Biochemist: What surface does this minibinder cover on its target, a dehydrogenase from Bacillaceae?
Target: MLTSQTPIHTQLQPLFRSRKNLYQLLQLLFSEQLLGDPLIGLKRNEEIQVLLAEMNEGGRILHRFFERLSVEQISKEREEYRFLFVGPGPLAAPPWESFYRSREQLLFETCTYKVRKQYHQFGLQFVKENNEPDDHLLIELEFMTNLCDQLLQEKEVGGISILIESQIYFLKNHLTKWIPLFCMRLIEHTNSQLYLGSALLLEEFILFDLQSLIEVKEALINV
Starting binder: MSKKEDAKRLMKKYDFKNKEEAKKFVEDLAEIYGEDAYKFLSKLLDFMTPKAFVEFVKRFFGL

Structural biologist: A largely helical patch, formed by the target's N-terminal stretch, its C-terminal helix and the region around E54. The binder meets it mainly with helices 3 and 4. Every structure and outcome here is computed, and none is measured.

Biochemist: Would F40->W beat the starting binder?

Structural biologist: Most likely yes, by a large predicted margin. Binder F40, in helix 3, rests against target F208, S212 and E215. Tryptophan keeps those contacts, reaches V216 and hydrogen-bonds to S212, so its larger ring and NH group probably both help. Binder F61 also picks up target M1. This design becomes the incumbent.

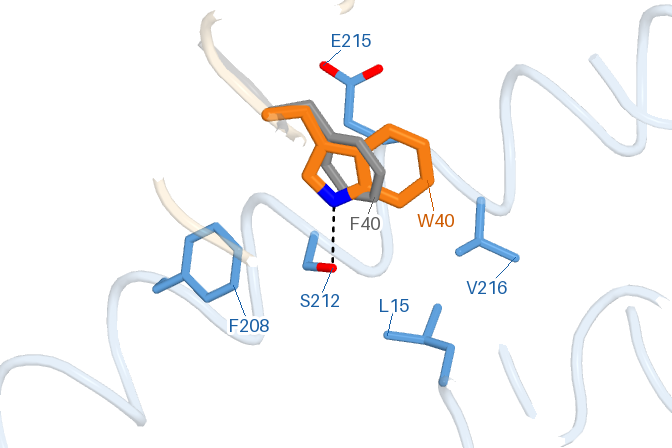
F40->W beside target F208, S212, E215 and V216, with the old side chain gray, the new one orange and the target blue. Dashes in these pictures mark polar contacts in a single prediction; the text goes by what most predictions agree on, which may be fewer bonds.

Biochemist: Is F47->R + E55->D a gain or a loss?

Structural biologist: A large predicted loss, with no reliable bound structure. Binder F47 lies among target M55, L201, E204, F205 and F208, while binder E55 touches P14. A charge in that mostly greasy pocket is a plausible cause, but the substitutions cannot be separated.

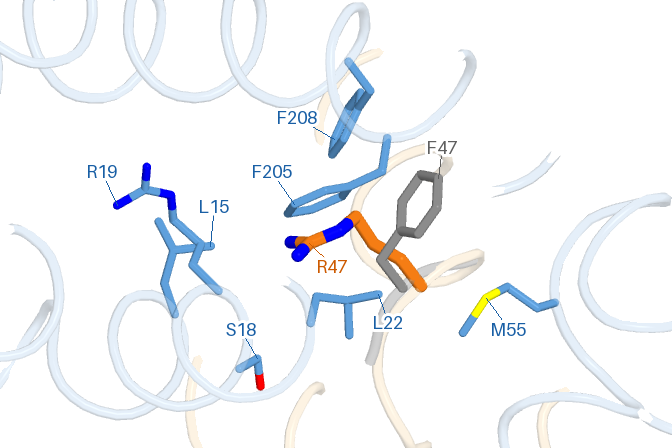
F47->R overlaid on the incumbent's pose, near target L22, M55, F205 and F208.

Biochemist: Does F60->M hurt binding?

Structural biologist: Yes, badly, in the prediction. Binder F60, in helix 4, packs against target M1, L2, L12 and A219 and makes backbone hydrogen bonds with M1 and L2. Methionine keeps only the packing on M1, and binder F61 loses that residue. A broad ring seems to hold this corner better than a flexible chain.

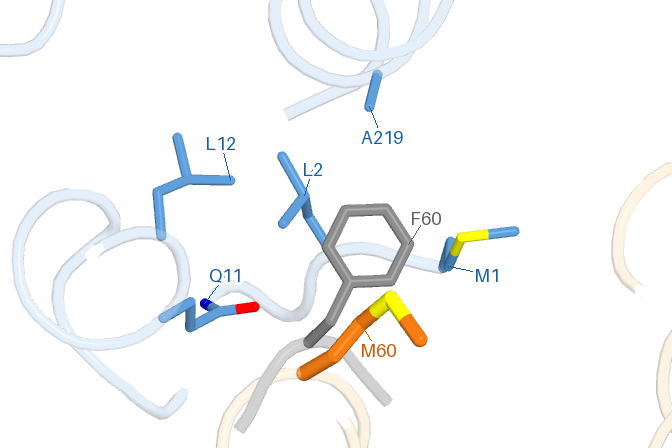
F60->M near target M1, L2, L12 and A219.

Biochemist: Does A52->L + F60->Y undermine what the incumbent does well?

Structural biologist: No, it is predicted to build on it, and both substitutions carry forward. In helix 4, leucine settles against target P14 and S18, which alanine only grazes. Tyrosine keeps the ring's packing and the backbone bond to M1, though not to L2. Binder Y33 and R59 gain packing on target M1 and T10 respectively, and F47 gains a backbone hydrogen bond to S18. Neither substitution can take sole credit.

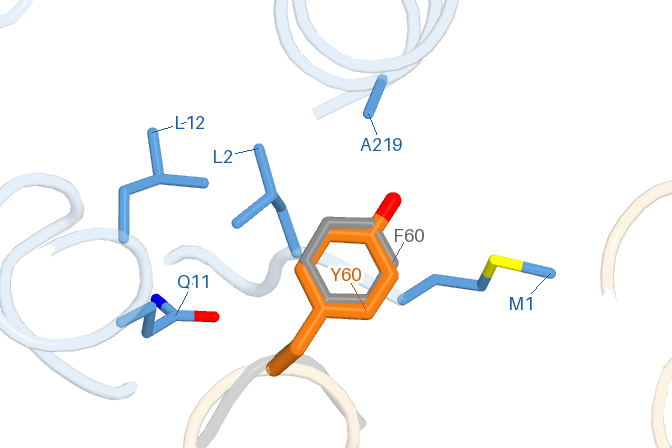
F60->Y near target M1, L2, L12 and A219.

Biochemist: Which direction does binding move with K43->A + M48->S?

Structural biologist: Sharply downward, by prediction, leaving no dependable placement. Binder K43 forms a salt bridge with target E204 and leans on F208, and the binder's loop residue M48 touches S18. Shortening both presumably gives up those contacts.

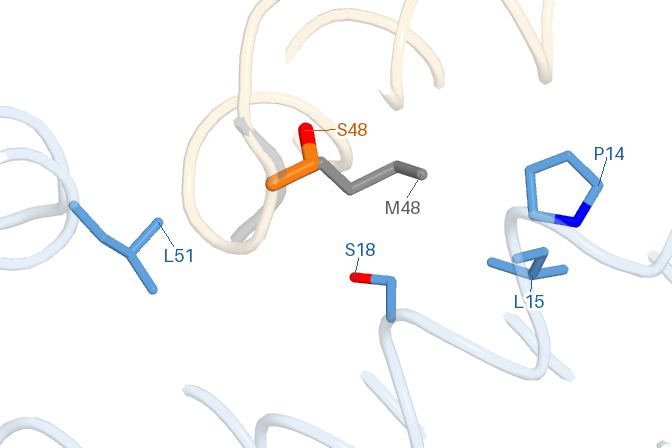
M48->S overlaid on the incumbent's pose, near target P14, L15, S18 and L51.

Biochemist: Would K43->R + M48->R + E55->P beat the incumbent?

Structural biologist: Probably not; it is predicted to fall far short, with its position unresolved. Arginine could preserve the bridge to target E204, but another replaces a nonpolar contact with S18, and proline may distort helix 4 beside target P14. Any of them could be responsible.

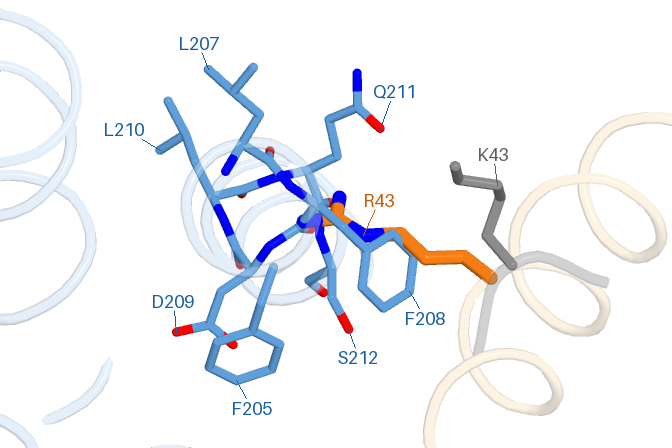
K43->R overlaid on the incumbent's pose, near target F205, F208 and D209.

Biochemist: Is K4->Q + A30->G + D46->E a gain or a loss?

Structural biologist: A predicted gain, giving a new incumbent. Binder positions 4 and 30, in helices 1 and 2, make no lasting target contact before or after. E46, like D46, sits near the similarly charged target E204. The contacts do not explain the improvement.

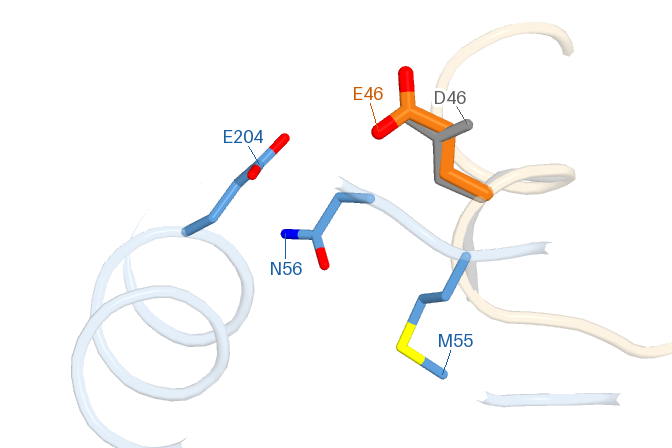
D46->E near target M55, N56 and E204.

Biochemist: Does L52->F + F61->K hurt binding?

Structural biologist: Yes, the computed loss is large, and no convincing complex emerges. Phenylalanine may be too bulky against target P14 and S18, or lysine may be a poor replacement for the ring touching target M1.

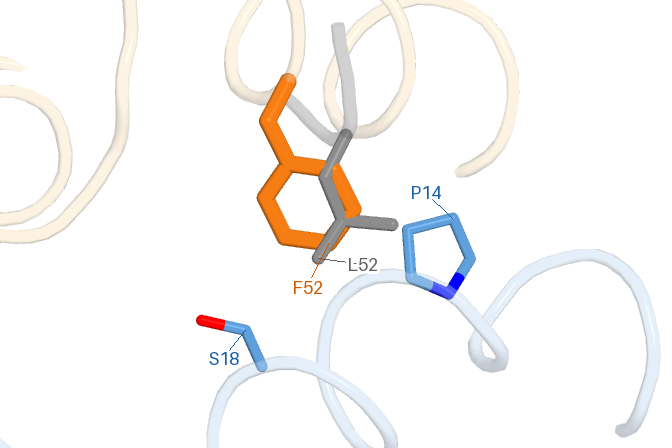
L52->F beside target P14 and S18.

Biochemist: Does K43->M + F56->Y + Y60->L undermine the incumbent?

Structural biologist: Yes, severely, according to the prediction, which cannot place it reliably. The design removes the charge paired with target E204, adds a hydroxyl to the ring against P14 and L15, and loses the ring against M1, L2 and L12. The blame cannot be divided.

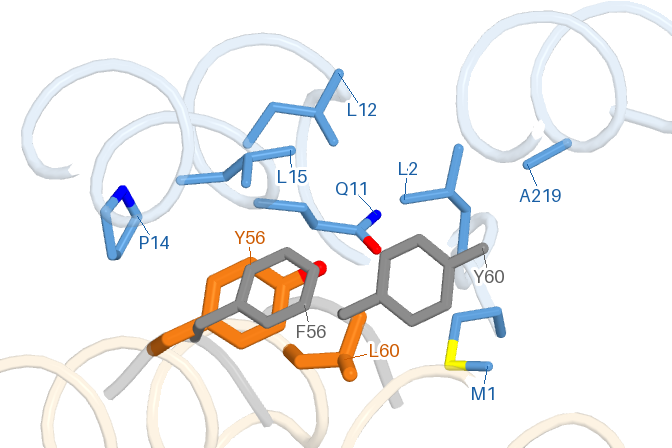
Y60->L + F56->Y near target M1, L2, L12, P14 and L15.

Biochemist: Where does binding go with K19->R + F47->A?

Structural biologist: Far downward in the model, with no trustworthy pose. Binder K19, in helix 2, touches target E54 and hydrogen-bonds to its backbone. Arginine might manage that, whereas alanine would leave the pocket by target F205 and F208 largely empty. I suspect the alanine, though it is not isolated.

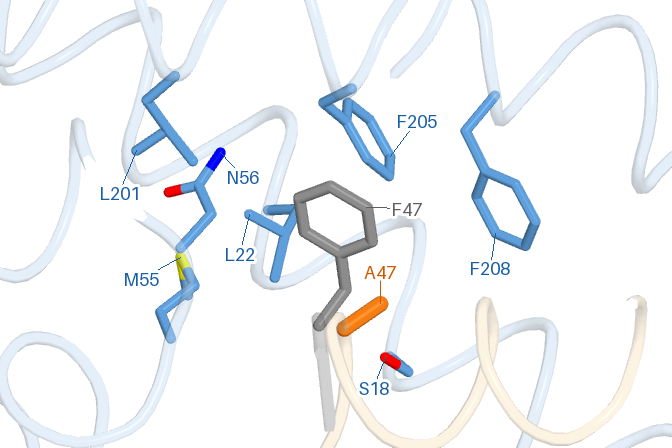
F47->A overlaid on the incumbent's pose, near target M55, L201, F205 and F208.

Biochemist: Would W40->F + L52->Q + Y60->F outdo the incumbent?

Structural biologist: Probably not; predicted binding is far poorer and the docking uncertain. Restoring F40 removes the group that bonds to target S212, reversing a large gain. Glutamine also brings polarity against target P14. F60 packs well in earlier designs, making it a weaker suspect.

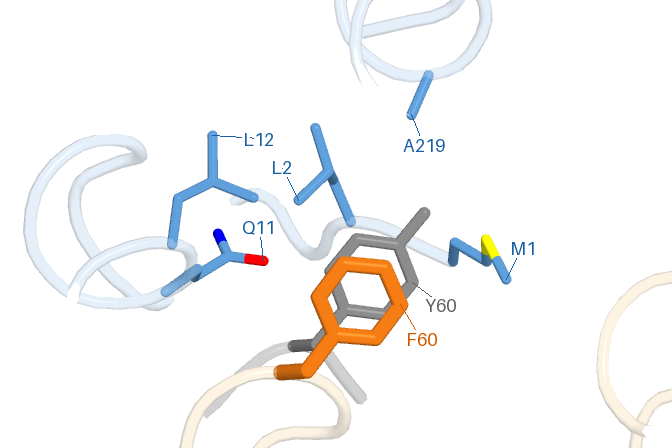
Y60->F near target M1, L2, L12 and A219.

Biochemist: Is K43->F + E55->Y + Y60->I a gain or a loss?

Structural biologist: A heavy predicted loss, without a credible bound arrangement. Target E204 loses its charged partner, a bulky ring arrives beside P14, and a branched side chain replaces the ring against M1, L2 and L12. Each could contribute.

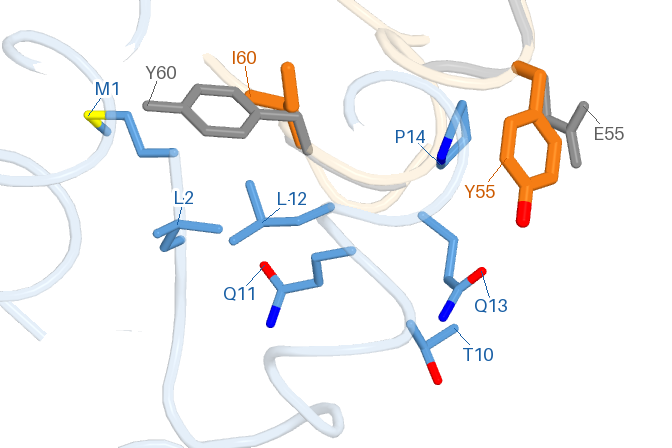
Y60->I + E55->Y overlaid on the incumbent's pose, near target M1, L2, L12 and P14.

Biochemist: Does K58->R hurt binding?

Structural biologist: No, predicted binding is essentially unchanged. This helix 4 position stays positive and has no persistent target contact either way. The incumbent keeps lysine.

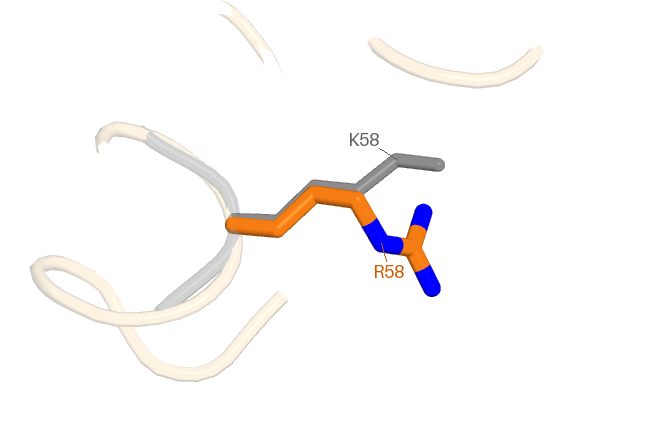
K58->R, with no target residue close enough to draw.

Biochemist: Does L52->W undermine the incumbent?

Structural biologist: Yes, it is predicted to bind less well. Tryptophan keeps target P14 but trades S18 for R17, and binder F47 loses its backbone hydrogen bond to S18. The large ring probably fits this spot less neatly than leucine.

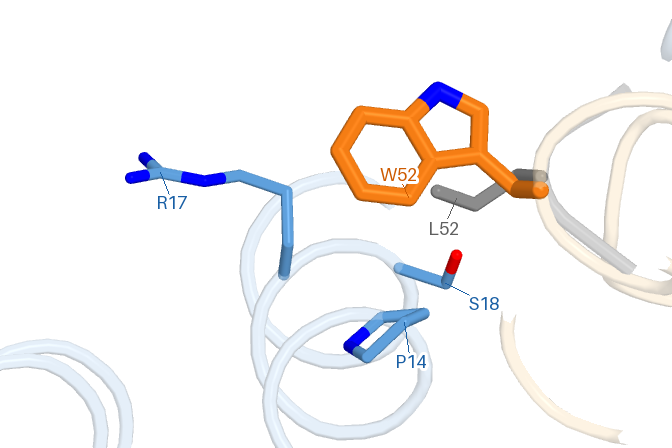
L52->W beside target P14, R17 and S18.

Biochemist: Which way does binding move with K19->E + L44->I + L52->I?

Structural biologist: Steeply down, as computed, with no well-defined complex. Glutamate puts a negative charge by target E54. The isoleucines alter the shapes meeting target L15 and F208 at binder position 44, and P14 and S18 at position 52. Repulsion or poorer fit could explain it.

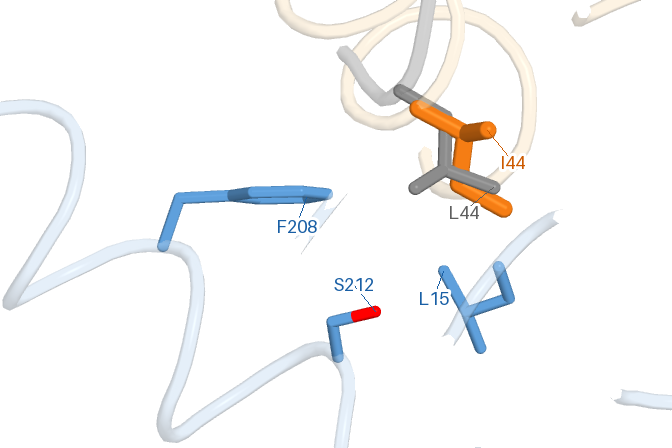
L44->I overlaid on the incumbent's pose, near target L15, F208 and S212.

Biochemist: Would F47->H beat the incumbent?

Structural biologist: Probably not; it falls far behind in the prediction and cannot be placed with confidence. This isolates binder position 47. Histidine is aromatic but smaller and more polar, suggesting that target M55, L201, F205 and F208 need a substantial hydrophobic partner.

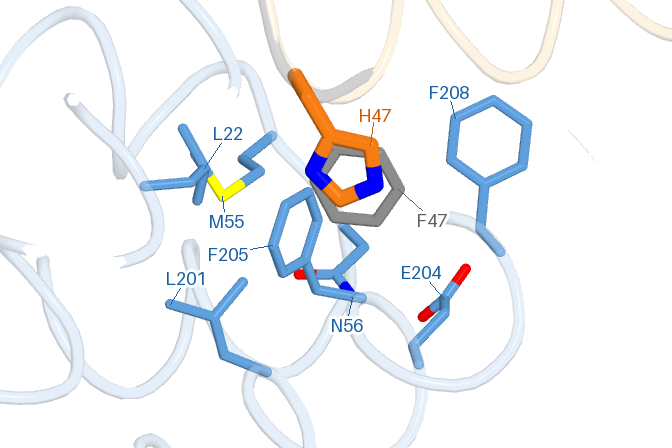
F47->H overlaid on the incumbent's pose, near target M55, L201, F205 and F208.

Biochemist: Is A7->G + P50->L a gain or a loss?

Structural biologist: A predicted gain, and it becomes the incumbent. Neither binder position, in helices 1 and 4, steadily touches the target before or after. Binder K43 even loses packing on target E204, though the salt bridge stays, and F47 loses its bond to S18. The contacts offer no explanation.

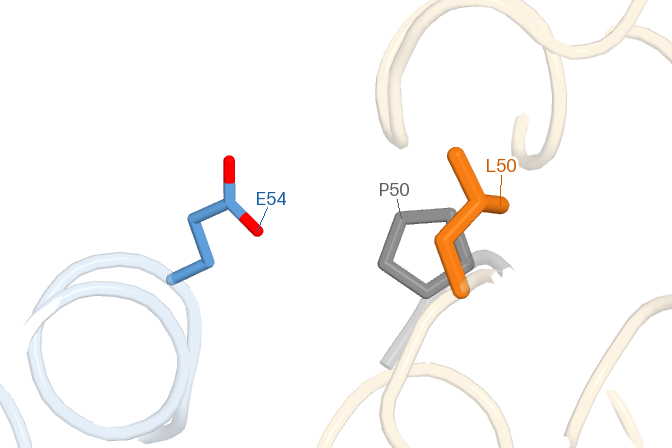
P50->L near target E54.

Biochemist: Does E55->M hurt binding?

Structural biologist: Yes, greatly, by prediction, and the binder's placement becomes uncertain. Binder E55 only packs against target P14, which hardly explains so large a loss. Its charge may matter in a way the contacts do not show.

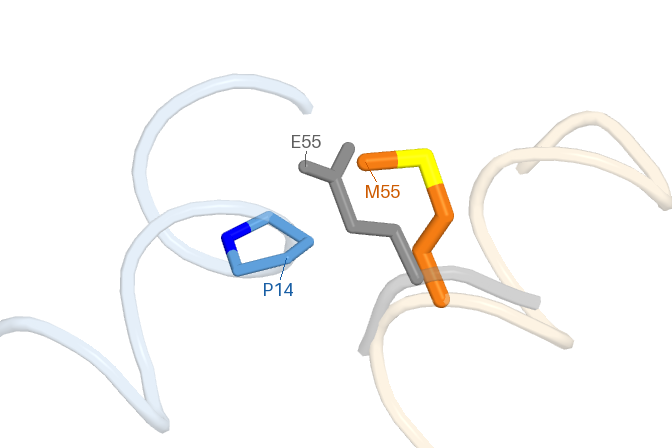
Binder E55->M beside target P14.

Biochemist: Which design is best overall?

Structural biologist: The one carrying K4->Q + A7->G + A30->G + F40->W + D46->E + P50->L + A52->L + F60->Y. Its modelled interface is confident, and it is predicted to bind far better than the start.
Final binder: MSKQEDGKRLMKKYDFKNKEEAKKFVEDLGEIYGEDAYKWLSKLLEFMTLKLFVEFVKRYFGL

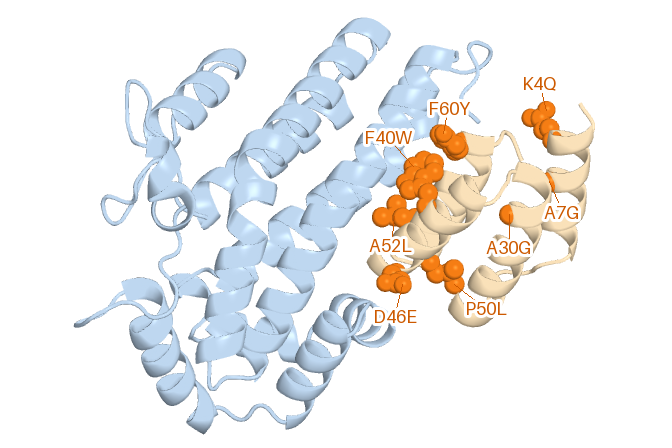
The whole final complex, with the target pale blue, the binder pale orange and side chains that differ from the start as orange spheres.

Biochemist: So what does this target want from a binder?

Structural biologist: The predictions favor large rings at key binder positions: tryptophan at 40, packing on target F208 and bonding to S212; phenylalanine at 47, in the pocket by L201 and F205; and tyrosine or phenylalanine at 60, against the target's N-terminus. Around target P14, they favor binder leucine at 52 and glutamate at 55.

Binder K43, paired with target E204, looks worth keeping, as do K19, L44, M48, F56 and F61, although these change only alongside other substitutions. The predictions argue against small or polar residues at 47, nonaromatic ones at 60, bulky rings at 52 and replacing the glutamate at 55.